Side-chain replacements in a minibinder designed against a BrnT toxin

The target was a bacterial toxin of the BrnT family, with the sequence: MDLQFEWDDAKAAANVRKHGVSFEEAITVFGDPNAITIFDVEHSETEDRFIDIGLSAGGRVLVVVYTERGPRIRIISCRRATSAERRQYEQGVQATGY

The starting design was a helical minibinder of 81 residues: SIIDEVIPGGKIDYRKIYEFVQSTDINDEKGRELIEEVYVELLKNASSPMEFLRLYRMFNPPLPKDAFEVRDIGLKLLLAQ

A model of the two together, with the target as the first chain:
């Protein structure tokens, strides 16, 4: 499945400075079949916003915030998962990975 | 019905899904059965491969056996595209 991504370049640069994570790495989380998706109820008042927790191609568990804009996925921000978020992700992998 | 609330007019409403999950006791057997029923109906009503994958990831895990089977079929179809 070919997904189409977009983002604001200035926000991507700021995200690297603040969190050390590029949006190019963040989009690889969408290829993780074990990723967790959470509806971001607090930021979904005008359009639906989602949070994925998953393993990147760089081998890190990331938290990726995004929305859909037509056929495109717009990346809003990303960061490394906390220890608690990583454990939540890993518990999910064990339950589904038999 | 809860199905009519989460899929009003055949279109999935993610805020209603959130509210349903928050109001349902997953440690209660009846709650888990209801979540499984709703999850299967949501997957059947996904309007695109991306929506199917998103719903799959929102309820992962633990998944009931019936939802697991539907998930595997759907994921294989999505990944084959």
């Amino acid at each position: 499945m070919d997904l189409q991504f977009e983002w604001d370049d200035a926000k991507a640069a700021a995200n690297v400075r603040k969190h050390g994570v590029s949006f190019e790495e963040a989009i690889t989380v969408f290829g993780d079949p074990n990723a967790i998706t959470i509806f971001d109820v607090e930021h979904s008042e005008t359009e639906d916003r989602f949070i994925d927790i998953g393993l990147s191609a760089g081998g890190r568990v990331l938290v990726v915030v995004y929305t859909e804009r037509g056929p495109r996925i717009r990346i809003i921000s990303c960061r490394r998962a906390t220890s608690a978020e990583r454990r939540q992700y890993e518990q999910g992998v064990q339950a589904t990975g038999y | 019905s809860i199905i009519d609330e989460v899929i009003p007019g055949g279109k999935i409403d993610y805020r209603k899904i959130y509210e349903f999950v928050q109001s349902t006791d997953i440690n209660d057997e009846k709650g888990r059965e209801l979540i499984e029923e709703v999850y299967v109906e949501l997957l059947k009503n996904a309007s695109s491969p991306m929506e199917f994958l998103r719903l799959y990831r929102m309820f992962n895990p633990p998944l009931p056996k019936d939802a697991f089977e539907v998930r595997d079929i759907g994921l294989k179809l999505l990944l084959a595209q």

The site spanned the target's strand residues Ile36, Thr37, Phe39, Phe50, Asp52, Glu68 and Ile73, together with nearby helices and loops. The binder faced it mainly with helices 2 and 4. All structures and outcomes described here were computed, and none was measured. Each variant was built from and compared with the reference, the best design up to that point.

The first variant was P49L/R54K/F68Y. Binder Pro49 had rested against target Met1, Arg54 had met Phe50 and formed a salt bridge with Glu68, and the binder's Phe68 had grazed Thr96. The predicted complex was about as tight as the reference. Leu49 still met Met1 and Tyr68 made no lasting contact. Lys54 kept both partners and added Thr37, suggesting that either long cation could serve there.

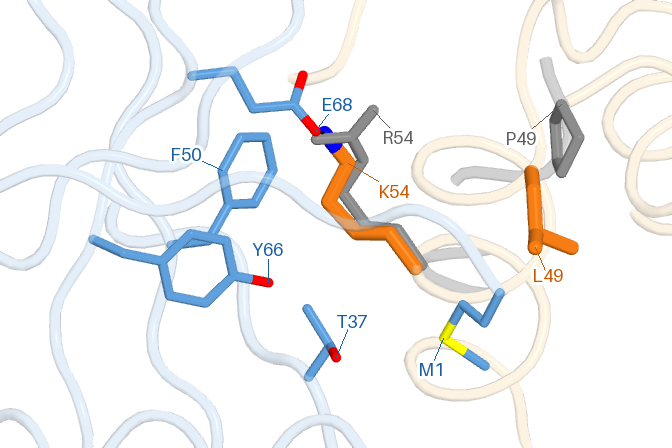
R54K and P49L near target Met1, Thr37, Phe50 and Glu68, with old side chains gray, new ones orange and target residues blue. Throughout, dashed lines are the polar contacts of just the one model drawn; the text follows the consensus of the predictions, so the two can differ.

Y56F/R71N altered binder Tyr56, which had brushed target Pro33, and Arg71, which had lain against Thr96. The computed strength of binding persisted. Neither new residue held the target and the pose shifted, so the old contacts had probably contributed little.

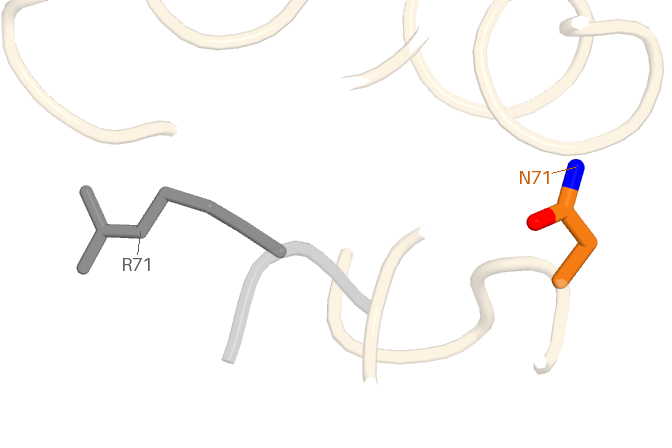
R71N, with the old binder laid onto the new pose and no target residue close enough to draw.

Y18H/R57K/R71Y changed Arg71 again, along with binder Tyr18, which had covered target Phe39 and Val41, and Arg57. This arginine had lain along target Ala35 to Thr37, hydrogen-bonded to the backbone of Phe30 and Asp32, and paired with Asp52. The sequence was predicted to bind about as tightly as the reference. His18 kept Val41, Tyr71 made no stable contact, and Lys57 kept only Ile36 and a main-chain hydrogen bond to Thr37. Its positive charge may have sufficed in this acidic neighborhood.

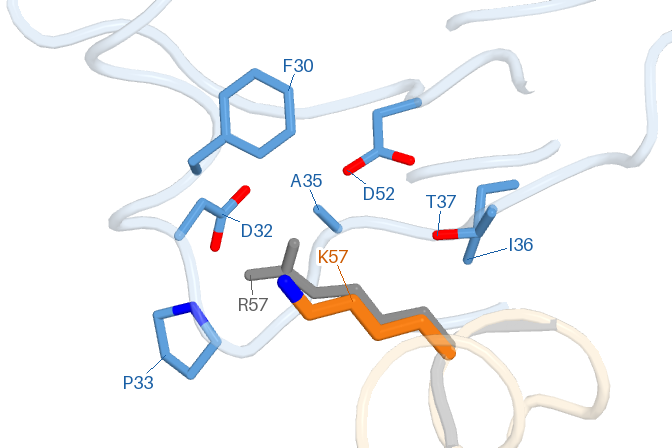
R57K beside target Phe30, Asp32, Thr37 and Asp52.

Y14T/Y18I/M58A replaced binder Tyr14, which had touched target Phe39, Asp48 and Phe50, its neighbor Tyr18, and Met58, which had rested on Thr37. Affinity was expected to decrease. No reliable pose emerged. The smaller side chains probably left the target's phenylalanines poorly covered, though no replacement could be singled out.

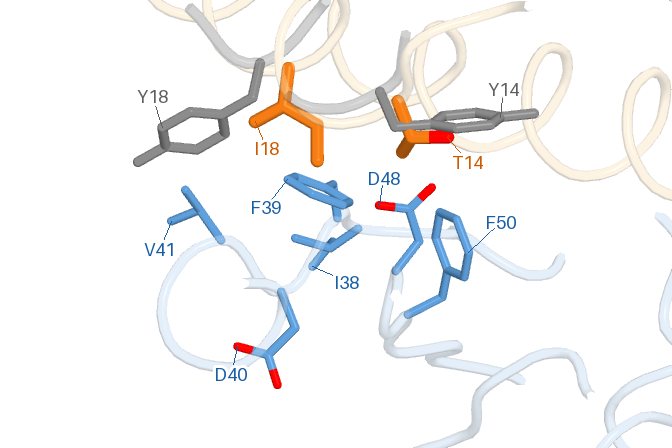
Y14T and Y18I, laid onto the earlier pose, near target Phe39, Val41 and Phe50.

Y14F/Y56W/R57Q took the hydroxyl from binder Tyr14 beside target Phe39, enlarged Tyr56 near Pro33, and removed the charge facing Asp52. Modelled affinity fell relative to the reference, and the binder's placement was uncertain. Glutamine cannot form a salt bridge, which offered one explanation among several.

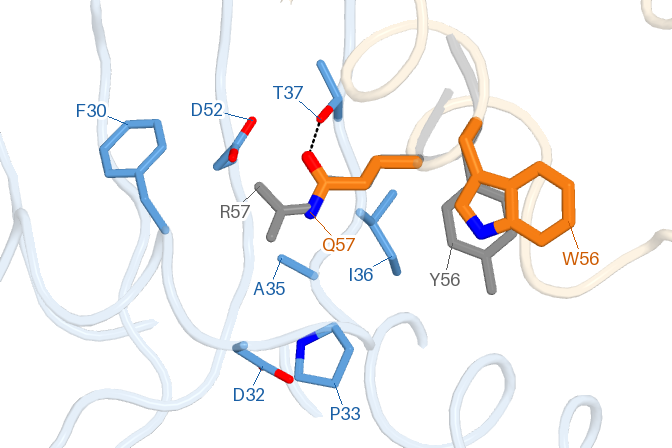
R57Q and Y56W near target Asp32, Pro33 and Asp52.

Y14Q/Y18R/L79A exchanged both binder tyrosines over target Phe39 and shortened Leu79, which had no steady partner on the target. The variant lost heavily on predicted affinity and could not be placed with confidence. Flexible polar chains were presumably poor substitutes for rings on this hydrophobic patch.

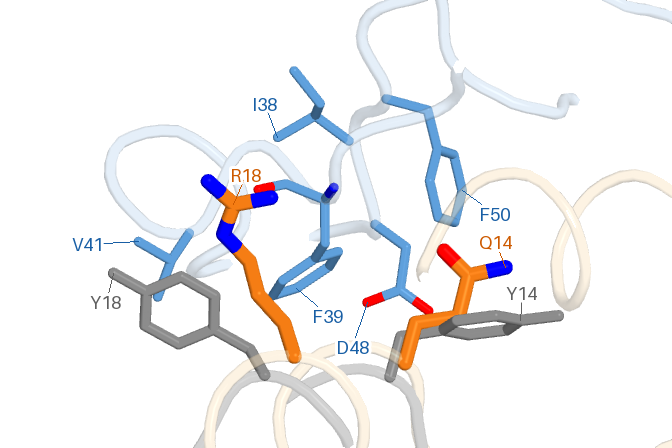
Y14Q and Y18R, laid onto the earlier pose, near target Phe39, Val41 and Phe50.

Y14F/L53I/R57E again altered binder Tyr14 and Arg57, together with Leu53, which had skimmed target Met1. The complex was predicted to be far looser, with no dependable pose. Glu57 would have brought a negative charge toward target Asp32 and Asp52. Repulsion could explain why this variant fared worse than the Gln57 variant, which shared Y14F, but their other replacements also differed.

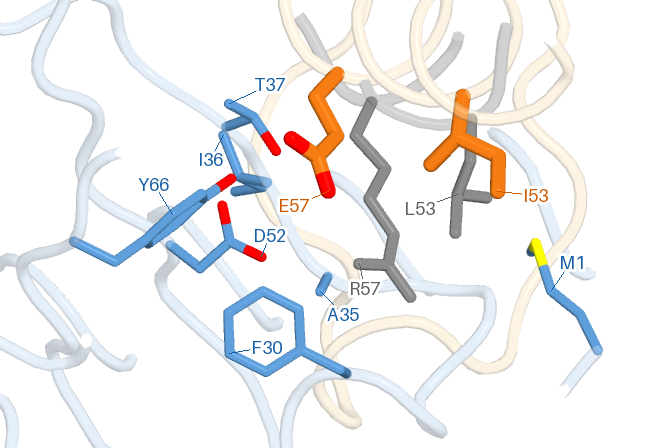
R57E and L53I, laid onto the earlier pose, near target Met1, Phe30 and Asp52.

N60R/P61F lay in the binder loop after helix 4. Asn60 had lightly touched target Asn34, Ala35, Gly92 and Thr96, while Pro61 had sat against Gly92. The computed strength of binding grew, and this variant became the reference. Arg60 lay against Asn34 and hydrogen-bonded to the backbone from Pro33 to Ala35, whereas Phe61 only grazed Tyr98. Arginine's reach and hydrogen-bond donors suit exposed carbonyls and may explain the gain, although neither replacement was tested alone.

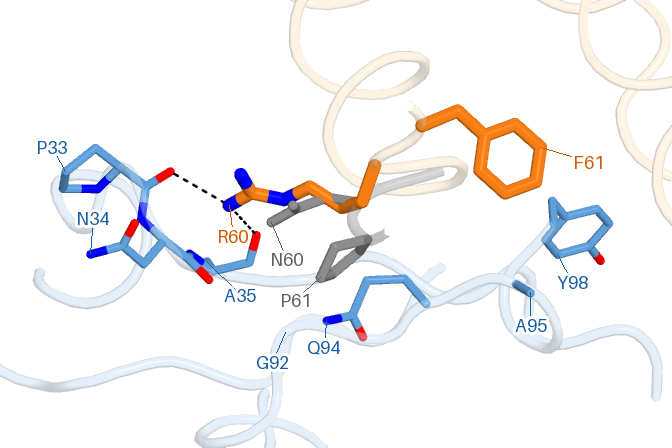
N60R and P61F near target Pro33, Asn34, Ala35 and Tyr98.

R15V/M50N/F61Y changed that phenylalanine and two other binder residues. Arg15 had lain across target Phe39 and bonded to the Ser44 backbone, and Met50 had nestled against Phe30 and Ile73. The sequence was predicted to bind much more loosely, and its pose was unresolved. Valine could not supply arginine's hydrogen bond, and short, polar asparagine was probably ill suited to a hydrophobic pocket.

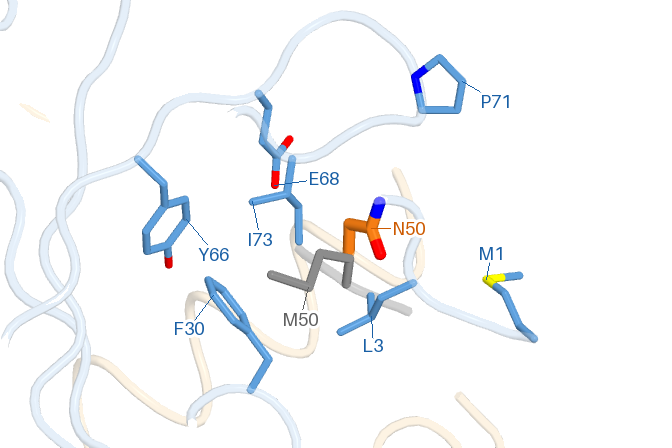
M50N among target Leu3, Phe30, Tyr66 and Ile73.

P49E alone replaced the binder proline that had rested against target Met1. Affinity was expected to increase, and the replacement was carried into a new reference. Glu49 made only slight contact with Met1, while binder Arg57 gained contact with Ile36. A subtle adjustment of helix 4 was possible, but the contacts gave no clear explanation.

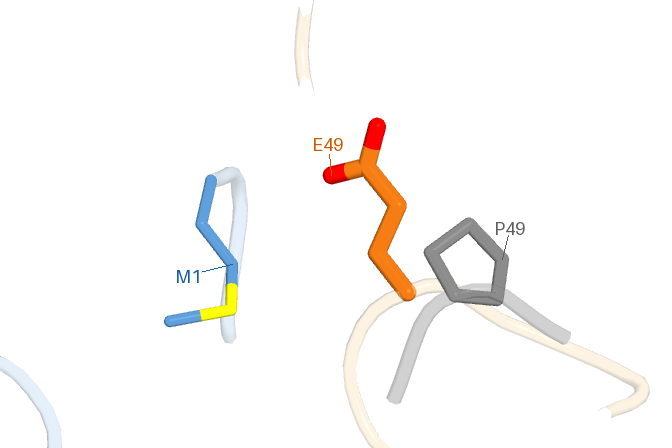
P49E beside target Met1.

Y18Q/M58R changed binder Tyr18, over target Phe39 and Val41, and Met58, against Thr37. Modelled affinity dropped far below that of the reference, and no trustworthy pose was found. Losing the ring, crowding a charge against the target strand, or both could have been responsible.

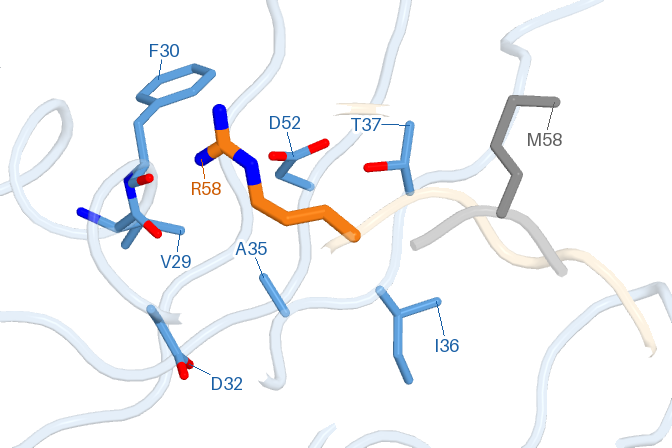
M58R, laid onto the earlier pose, near target Ile36, Thr37 and Asp52.

V21A/F61I concerned binder Val21, which had brushed target Ala95, and Phe61, which by then had no persistent contact. The variant roughly tied with the reference on predicted affinity. Neither new residue engaged the target, further suggesting that the ring at 61 mattered little.

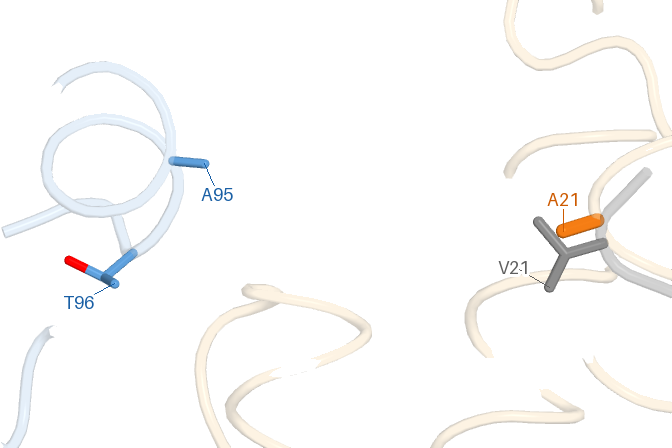
V21A near target Ala95 and Thr96.

Y56G/M58H removed the binder side chain that had grazed target Pro33 and replaced the methionine on Thr37. The predicted complex was much looser. Gly56 made no lasting contact, while His58 met Asn34, Ile36 and Thr96 and bonded to Thr37 through its main chain. The pose shifted, and despite new contacts elsewhere, binder Arg15 lost Phe39 and Arg57 lost Phe30 and Ala35. Glycine may have loosened helix 4, or histidine may have displaced it.

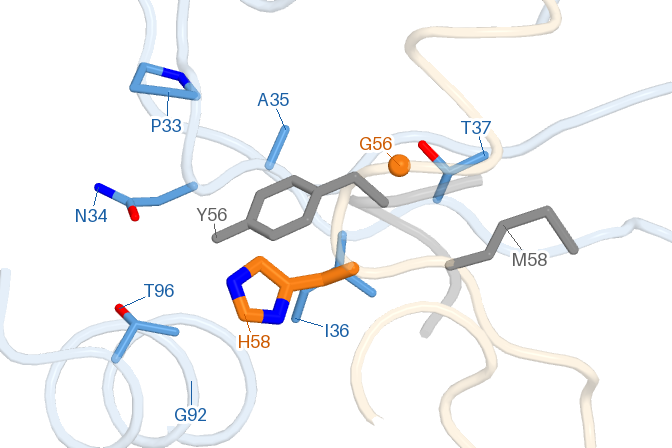
M58H and Y56G near target Pro33, Asn34, Ile36 and Thr37.

R15L/R57H replaced two binder arginines. In this reference Arg15 had contacted target Phe39, Ser44 and Glu45, and Arg57 had bonded to the backbone of Phe30 and Asp32. The computed strength of binding shrank sharply. In a shifted pose, Leu15 kept only Phe39, and His57 lay by Pro33, Ala35 and Thr37 without the old bonds to Phe30 and Asp32. Both positions had given up length and charge, which probably mattered on this acidic surface.

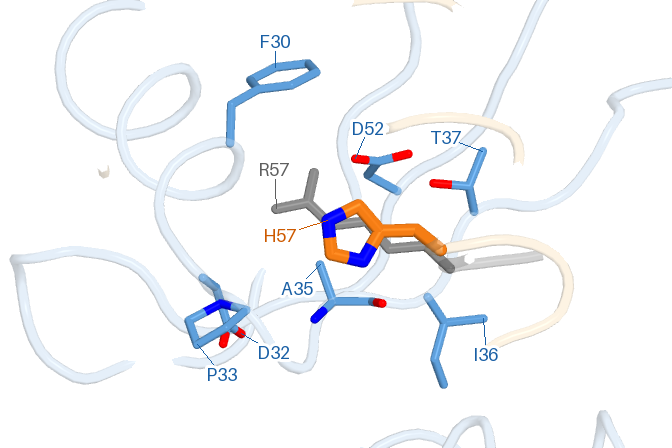
R57H near target Phe30, Asp32, Ala35 and Thr37.

Q22P changed a binder residue in helix 2 that had no regular contact with the target. The sequence was predicted to bind more loosely. Pro22 made no contact either. Proline lacks the amide hydrogen needed for helical bonding, so it may have disturbed the helix carrying Tyr14, Arg15 and Tyr18.

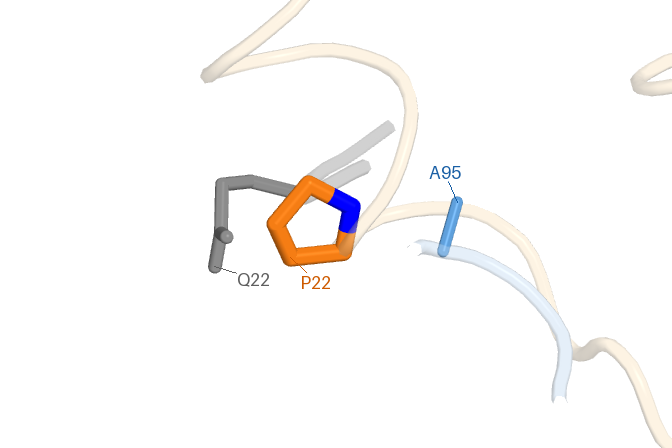
Q22P near target Ala95.

R57V/R60Q/F61M replaced binder Arg57, with its bonds to the target backbone, Arg60, then bonded to Asn34, and the unengaged Phe61. Affinity was expected to decrease greatly, and the pose was undetermined. Losing both cations beside the target's loop was the likeliest cause.

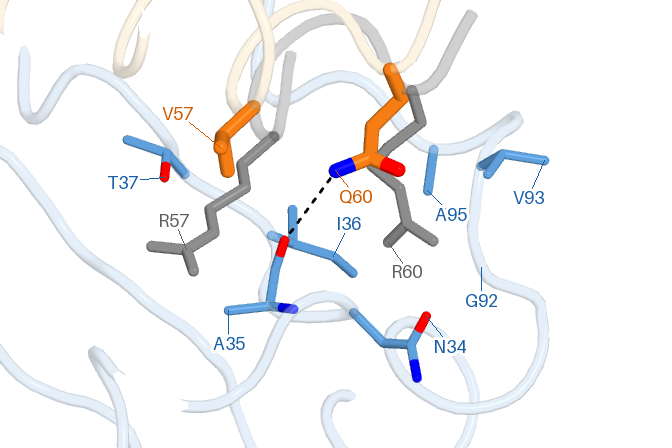
R57V and R60Q, laid onto the earlier pose, near target Asn34, Ala35 and Thr37.

F59L altered a binder residue in helix 4 that had only skimmed target Gln94 and Tyr98. Modelled affinity fell steeply. Leu59 had no stable contact and the pose moved, although binder Arg60 gained contacts with Pro33 and Thr96. The lost contacts seemed too slight to explain the result, and the ring may instead have supported the binder's own fold.

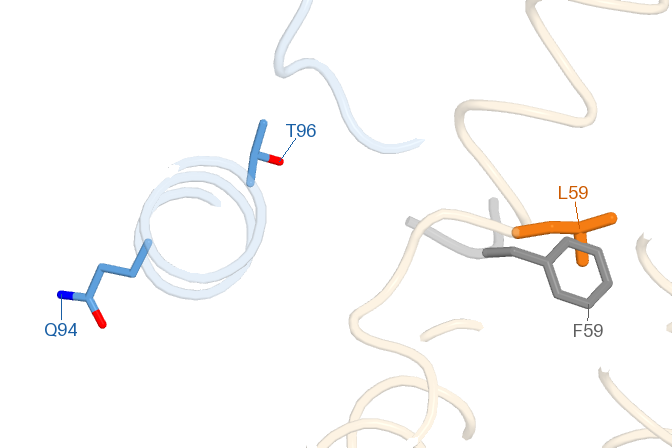
F59L near target Gln94 and Thr96.

Y18H/S47R/M50W changed binder Tyr18, over target Phe39 and Val41, Ser47, which had no steady contact, and Met50, among Leu3, Phe30, Tyr66 and Ile73. The variant won on predicted affinity and became the reference. His18 kept both partners and Arg47 did not engage the target. Trp50 retained the pocket contacts, added Met1 and hydrogen-bonded to Glu68. Its indole, a broad hydrophobic surface with a hydrogen-bond donor, plausibly explained the gain, but was not tested alone.

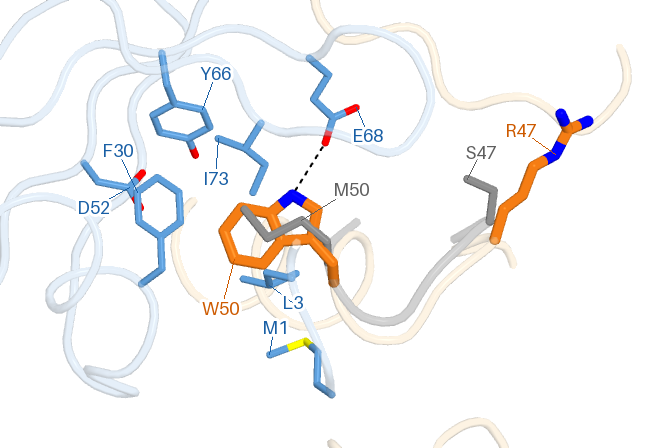
M50W and S47R, with target Met1, Leu3, Phe30, Tyr66, Glu68 and Ile73.

The best design overall carried Y18H/S47R/P49E/M50W/N60R/P61F and was predicted to bind far more tightly than the starting design, with a confidently modelled interface. Its sequence was: SIIDEVIPGGKIDYRKIHEFVQSTDINDEKGRELIEEVYVELLKNARSEWEFLRLYRMFRFPLPKDAFEVRDIGLKLLLAQ

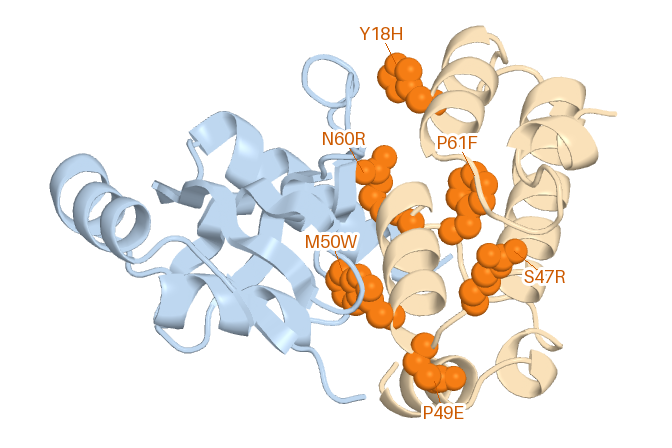
The final complex, with the target pale blue, the binder pale orange and side chains that differ from the start as orange spheres.

The predictions favored a large hydrophobic residue at binder position 50, where tryptophan filled the target's Phe30 pocket and reached Glu68. They favored rings at 14 and 18 over target Phe39, with tyrosine at 14 and tyrosine or histidine at 18. Long cations suited binder positions 15, 54 and 57, near the target's acidic residues and exposed backbone, and methionine suited 58 against Thr37. Glutamate was favored over proline at 49. Arginine at 60 accompanied a gain, although it was not among the final design's main contacts.

The predictions argued against proline at binder position 22 and leucine in place of Phe59. Less certainly, because the replacements came in groups, they disfavored neutral or acidic residues at 57, loss of the rings at 14 and 18, shorter uncharged residues at 15, a small polar residue at 50 and glycine in helix 4.